Target: Pyridoxamine 5'-phosphate oxidase Alr4036 family FMN-binding domain-containing protein, from Burkholderiales.

Target sequence: MALEPPSTAADIRHRIWTELQRATVDRHHEWRTPVLATTGLDGLPQARTVVLRAADATASQLSFFTDRRSPKVADLQAVPAAALVFWSKRLSWQLRVRVATQVHTEGPLVDKAWARVSQSAAAGDYLTPQAPGSDLNGLAVQAPGTHHLAVVNASIEHIDWLELGREGHRRARLTHDALVWLVP

Starting minibinder sequence: SNYVPPGVIPGHTPEESIRIYEADLAELRGERDRAARRAREDGSPEAAEAARNIQALIEQYEQSLAFARALQ

Folding the sequences together gives this model.
Amino acid sequence: MALEPPSTAADIRHRIWTELQRATVDRHHEWRTPVLATTGLDGLPQARTVVLRAADATASQLSFFTDRRSPKVADLQAVPAAALVFWSKRLSWQLRVRVATQVHTEGPLVDKAWARVSQSAAAGDYLTPQAPGSDLNGLAVQAPGTHHLAVVNASIEHIDWLELGREGHRRARLTHDALVWLVP
Amino acid sequence: SNYVPPGVIPGHTPEESIRIYEADLAELRGERDRAARRAREDGSPEAAEAARNIQALIEQYEQSLAFARALQ
Repeated sequence: MALEPPSTAADIRHRIWTELQRATVDRHHEWRTPVLATTGLDGLPQARTVVLRAADATASQLSFFTDRRSPKVADLQAVPAAALVFWSKRLSWQLRVRVATQVHTEGPLVDKAWARVSQSAAAGDYLTPQAPGSDLNGLAVQAPGTHHLAVVNASIEHIDWLELGREGHRRARLTHDALVWLVP
Repeated sequence: SNYVPPGVIPGHTPEESIRIYEADLAELRGERDRAARRAREDGSPEAAEAARNIQALIEQYEQSLAFARALQ
């Protein structure tokens, strides 16, 4: 990267990751609940908020927990790609993040996530007898005490970073090892 | 376990990493103290949990800062 402002690109990348990490430990952080956009089974866009559970800067990976019966899991199993949108009024920053996804519905990652969640107030979210979004009059019911937690790992392909400012806006695309300045 | 800050931040010198970590820690300590105050004032179990989790993160950053200082 030949003509970046000397400290700005590295500072932006570091700040993105520290704020993402803060979001995983502070439920009031604006980036704890980004919007996840998926390709629906009908080929049309679907979107909802999700809760950020982990941010690994070395692996360029974000993690979310969800109910394996939810429509977003079906979407991601069919099309393992998604977008995330983060907004922070405090920073005046929007991140648009393109990700490749992998859904885990069983195994060590799920067991570890459940061990953490089962001791928290969120445990009930994954124990309901009927799937999220299902018809309340529907016939399918799961056995009591069965958990349905799935782990979604999202590997970042790039981040479109936008900063709004009274003196002007800034925009950049970040990949793992590069930053390219864009027109806002 | 989640993110563990590297001792030397990619794209920075050890000296730059030290300054950045010191600024990060100042912010994290402020956030921990605000969460702890909310927990005392409101009795919020969520705020108390946040304060503990932020403290654990502070400790990881302190280790990374110590590593960066050792490289000078």

All structures and effects described here were predicted, and none rests on a binding measurement.

## Variant 1: H12→L/L28→D

The binder mutations H12→L/L28→D gave a poorer predicted binder than the starting design. Binder H12, in a loop, had rested against target A10 and hydrogen-bonded to target D11, while L28, in helix 1, had only grazed target R22. The variant could not be placed reliably on the target, so its contacts were unknown. A leucine side chain cannot form the hydrogen bond, and aspartate tends to destabilize helices, so either mutation could have contributed. Neither was kept.

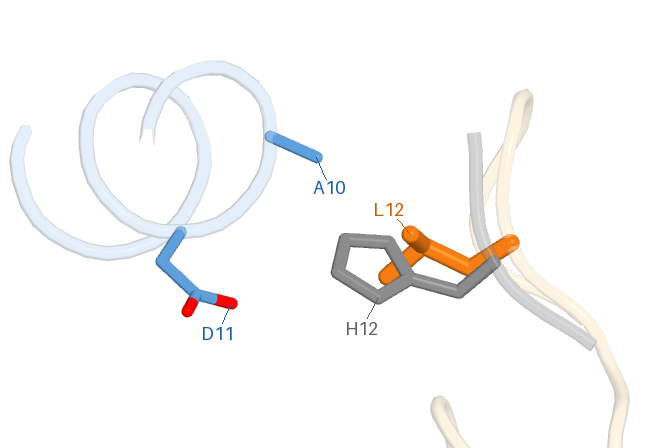
H12→L near target A10 and D11, with the variant laid onto the starting pose, the old side chain in gray, the new one in orange and target residues in blue. Throughout, dashed lines are the polar contacts of just the one model drawn; the text goes by what most predictions agree on, which may be fewer bonds.

## Variant 2: E31→L/A56→E

With E31→L/A56→E, the binder ranked far higher than the starting design. In helix 1, E31 had held a negative charge close to target D26, and leucine replaced that pairing with an uncharged contact. In helix 2, A56 had made no stable contact, whereas glutamate formed a salt bridge with target R116. Binder N53 also gained a hydrogen bond to that arginine.

Relief of repulsion and the new polar contacts were both plausible causes, which this variant did not separate. It became the best design so far.

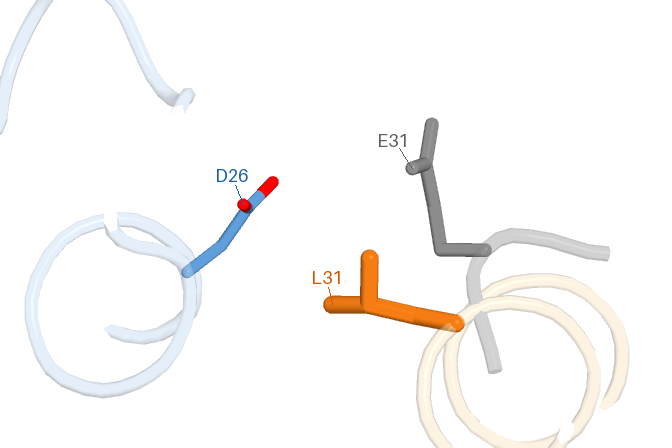
The E31→L mutation beside target D26.

## Variant 3: N2→D

N2→D left the ranking essentially unchanged. Neither asparagine nor aspartate at this position in the binder's N-terminal loop made a lasting contact with the target, so the added charge apparently had no partner. The mutation was not carried forward.

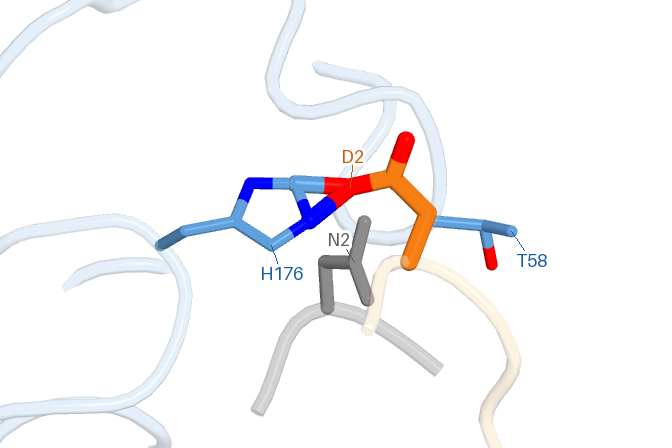
N2→D, shown with target T58 and H176.

## Variant 4: N2→Y

At the same loop position, N2→Y was expected to reduce affinity. Tyrosine lay against target V25, where asparagine had made no stable contact, so the added contact did not explain the result. One possibility was that the large ring competed with binder helix 2, which already used V25. Asparagine was retained.

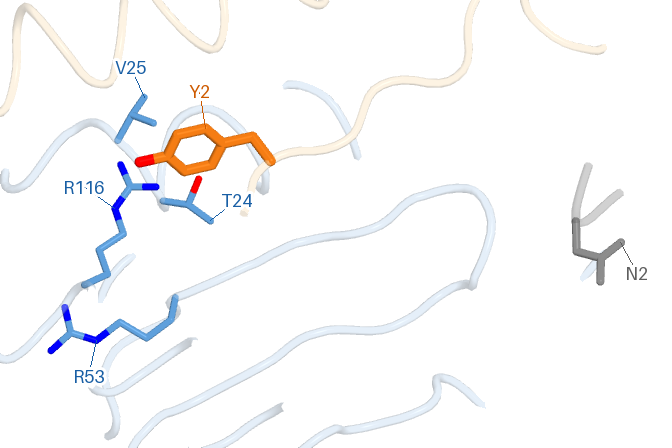
N2→Y with target T24, V25, R53 and R116, the old binder laid onto the new pose.

## Variant 5: I20→L

The helix 1 mutation I20→L produced a better predicted binder. Both side chains sat against target H14, so no change of partner accounted for the gain. Leucine is as large and nonpolar as isoleucine but branches farther from the backbone, which may have suited the helix or fitted the histidine ring more closely. The best design so far now carried I20→L/E31→L/A56→E.

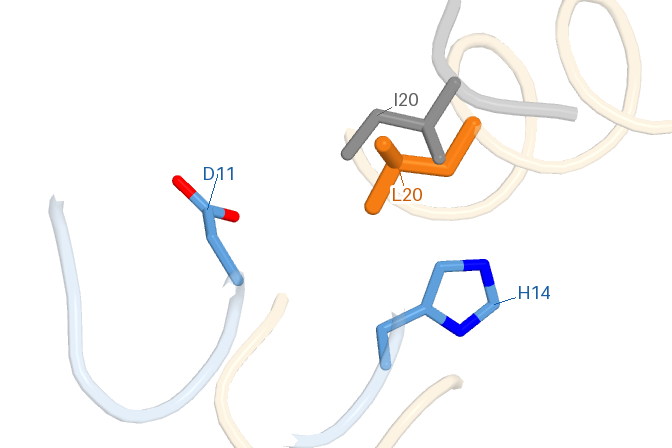
I20→L alongside target D11 and H14.

## Variant 6: L20→Y/E46→F

L20→Y/E46→F ranked far lower than the best design so far. Tyrosine kept the contact of binder position 20 with target H14 and added a hydrogen bond to target D11. In helix 2, phenylalanine lay against target R27, which E46 had only brushed. However, the binder shifted on the target, and its Y61 lost contact with target T18.

The bulkier rings may have made their local contacts at the expense of the overall fit, although neither could be blamed alone. Both mutations were dropped.

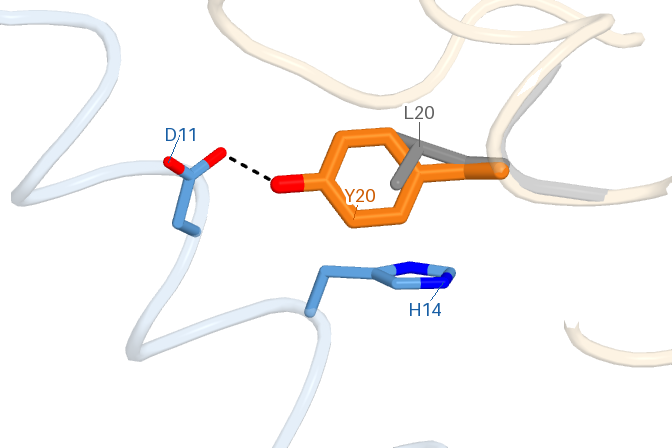
L20→Y, with target D11 and H14 drawn.

## Variant 7: H12→M/I54→V

The combination H12→M/I54→V was a poorer predicted binder. Methionine in the binder loop touched target A10 and D11 but lacked histidine's hydrogen bond to D11. In helix 2, the smaller valine still reached target V25, and elsewhere binder Y21 gained contact with target H14. The lost hydrogen bond or thinner nonpolar coverage of V25 could have been responsible. The variant was set aside.

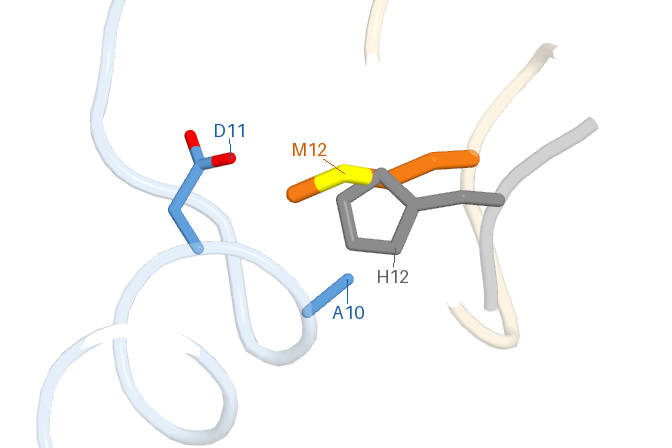
H12→M next to target A10 and D11.

## Variant 8: E27→D/Y61→Q

E27→D/Y61→Q was expected to reduce affinity greatly. E27, in binder helix 1, had formed a salt bridge with target R22, whereas the shorter aspartate held no stable contact despite having the same charge. Y61, in helix 2, had lain against target T18 and hydrogen-bonded to target Q21, but glutamine made only a marginal contact with Q21. The binder also moved, perhaps because both helices had lost support together. Neither mutation was retained.

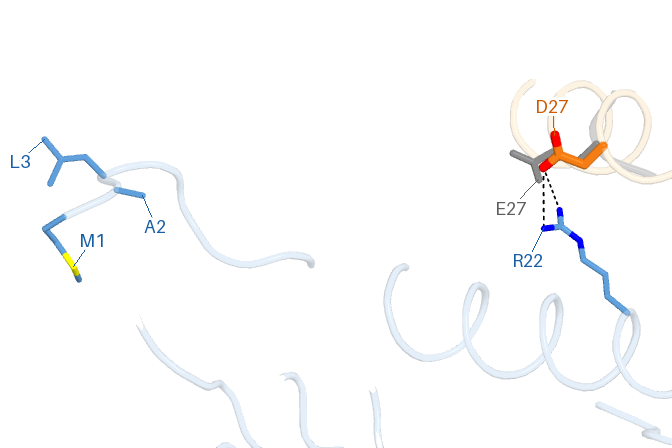
E27→D, shown with target M1, A2, L3 and R22.

## Variant 9: Y21→F/E27→A

Y21→F/E27→A, both in helix 1, ranked about level with the best design so far. Phenylalanine gave up a faint contact between binder Y21 and target H14. Alanine scarcely reached target R22 and could not form the salt bridge.

That bridge therefore appeared dispensable here, which pointed toward Y61→Q as the larger problem in variant 8, although a penalty specific to aspartate at position 27 remained possible. The mutations were not adopted.

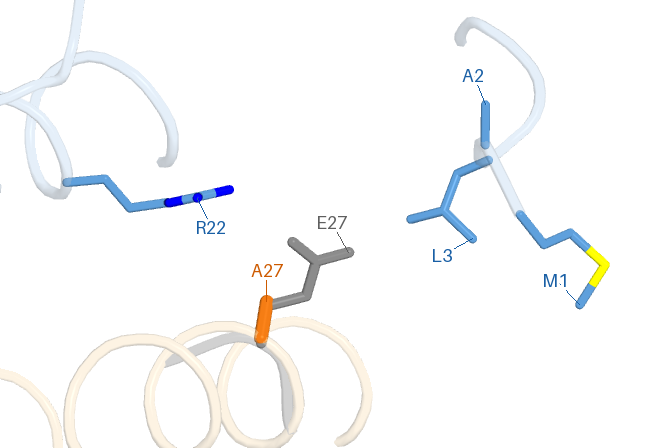
E27→A in a view that includes target M1, A2, L3 and R22.

## Variant 10: H12→F/Y61→F

The binder carrying H12→F/Y61→F ranked lower. Its F12 lay against target A10 and D11 and its F61 against target T18 and Q21, but the hydrogen bonds to D11 and Q21 were gone and the pose changed. Because both positions remained aromatic, the result suggested that a ring alone was insufficient at one or both sites, and that a polar group also mattered. H12 and Y61 stayed in place.

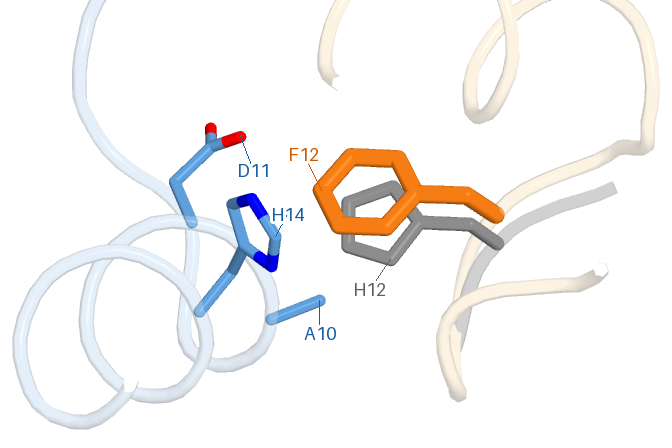
H12→F among target A10, D11 and H14.

## Variant 11: Y3→N

Y3→N was expected to have little effect on affinity. In the binder's N-terminal loop, tyrosine had rested on target T58, whereas asparagine only skimmed target Q21, A55 and D56. The aromatic contact with T58 thus seemed to contribute little. The best design so far was unchanged.

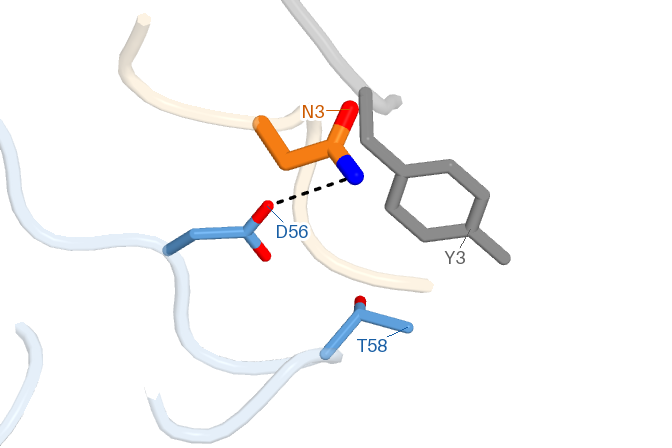
Y3→N near target D56 and T58.

## Variant 12: I9→Q/L31→M

Introducing I9→Q/L31→M made a poorer predicted binder. The binder's loop residue I9 had sat against target H14, which the polar glutamine hardly reached. Methionine at position 31 kept the contact with target D26 and extended to target R22. That arginine also gained a salt bridge with binder D24 and closer contact with binder E27.

Weaker nonpolar coverage of H14 may have outweighed these additions, but a cost from methionine was not excluded. The variant was not kept.

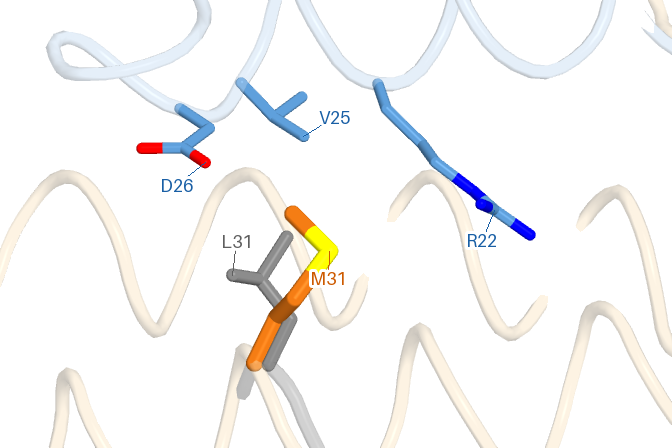
L31→M with target R22, V25 and D26.

## Variant 13: R38→E

R38→E, a charge reversal late in helix 1, was expected to enhance affinity. Arginine had made only slight contact with target H28. Glutamate hydrogen-bonded to H28 and formed a salt bridge with target R27, suggesting that an acidic side chain complemented this part of the target loop better than a basic one.

Other contacts changed too. Binder R34 settled against target H28, while target R22 gained a salt bridge with binder D24 and closer contact with binder E27. Binder L31 lost its contact with target D26, as did binder L57 with target V25. This variant became the best design so far.

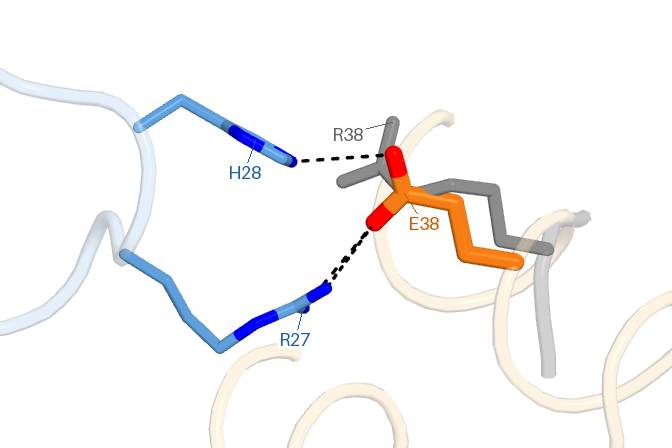
R38→E beside target R27 and H28.

## Variant 14: E56→I

The ranking was about the same after E56→I in helix 2. Isoleucine lost the salt bridge with target R116 and found no stable partner, and binder E46 lost contact with target A121. Tolerance of this loss suggested that E31→L had supplied much of the gain in variant 2, although that mutation was never tested alone. Glutamate was retained.

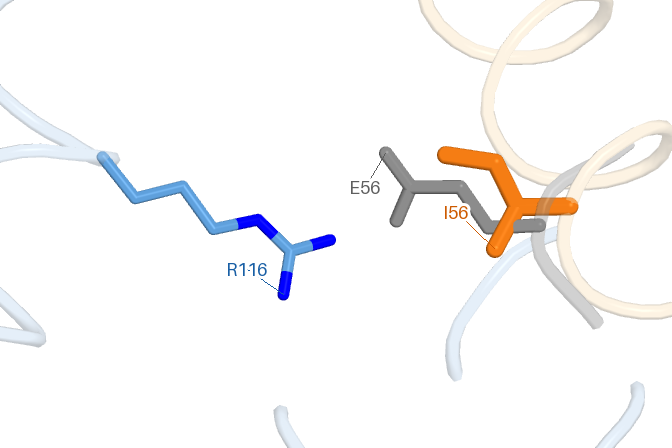
E56→I, shown with target R116.

## Variant 15: E46→K

E46→K gave neither a better nor a poorer predicted binder. Lysine at this helix 2 position touched target A121, as glutamate had, while binder R34 no longer lay against target H28. A contact with alanine would be expected to depend little on charge, consistent with the tolerated reversal. The mutation was not carried forward.

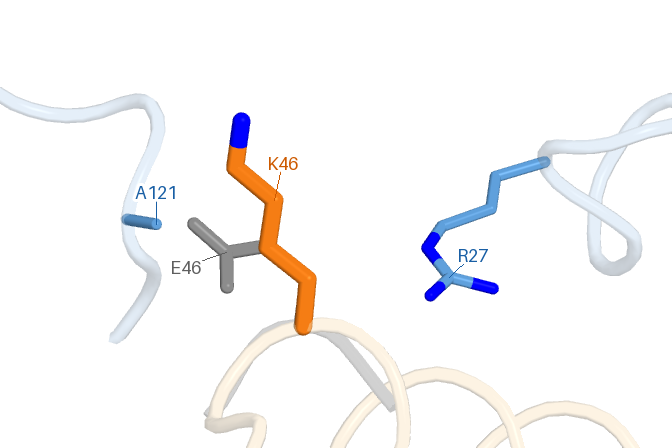
E46→K with target R27 and A121.

## Variant 16: N53→E

With N53→E in helix 2, predicted affinity stayed much the same. Glutamate preserved the contact with target V25 but lost asparagine's hydrogen bond to target R116, and no salt bridge replaced it. Binder Y3 gained a backbone hydrogen bond to target Q21. These changes were either minor or offset each other, and N53 was kept.

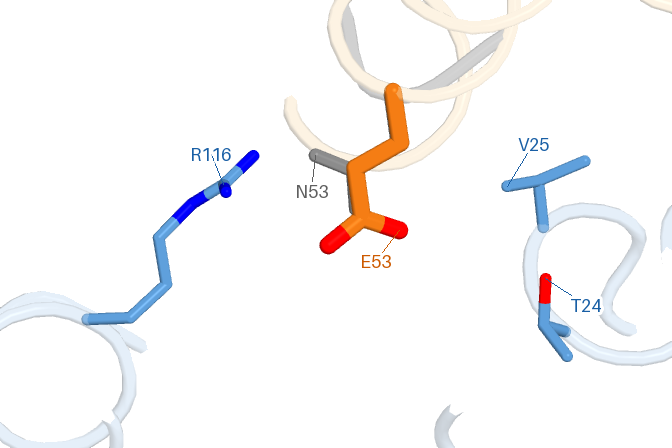
N53→E near target T24, V25 and R116.

## The best design and what the target favors

Variant 13 was the best design overall. It carried I20→L/E31→L/R38→E/A56→E, ranked far higher than the starting design and had a confidently predicted interface.

Final sequence: SNYVPPGVIPGHTPEESIRLYEADLAELRGLRDRAAREAREDGSPEAAEAARNIQELIEQYEQSLAFARALQ

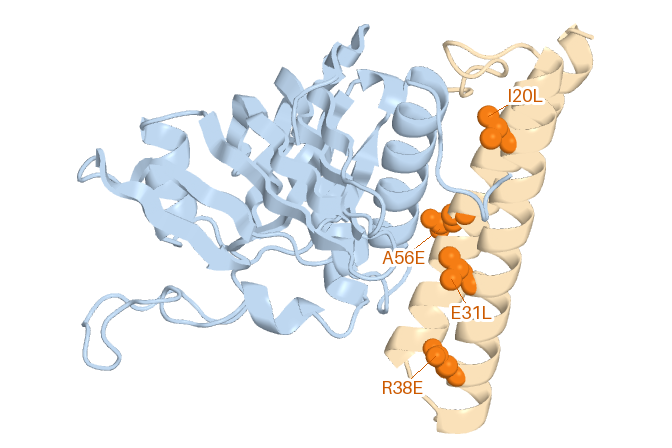
The whole final complex, with the target in pale blue, the binder in pale orange and side chains that differ from the start as orange spheres.

Around target A10, D11 and H14, the predictions favor moderately sized nonpolar side chains alongside hydrogen-bonding ones. Binder I9 and L20 covered H14, binder D24 hydrogen-bonded to it, and binder H12 hydrogen-bonded to D11. The preference for leucine over isoleucine at position 20 was shown by a single mutation. Every replacement of H12 ranked lower, though always in company with another mutation.

Along the target loop from D26 to H28, the predictions favor attention to local charge: an uncharged leucine at binder position 31, near D26 and R22, and glutamate at position 38, facing R27 and H28. On helix 2, they favor keeping tyrosine at position 61, where it offers both a ring and a hydroxyl to the target's T18 and Q21 patch. Binder L57 also met Q21, and binder N53 and I54 covered target V25. The salt bridges from binder E27 and E56 appeared less important, and positions 3, 46 and 53 tolerated the substitutions tried singly.

The predictions disfavor tyrosine at binder position 2, bulky aromatics at positions 20 and 46 together, and probably an acidic residue beside target D26 or the loss of hydrogen bonding at binder positions 12 and 61. Several variants gained contacts yet ranked lower, so an added contact is not by itself a sign of a better predicted binder.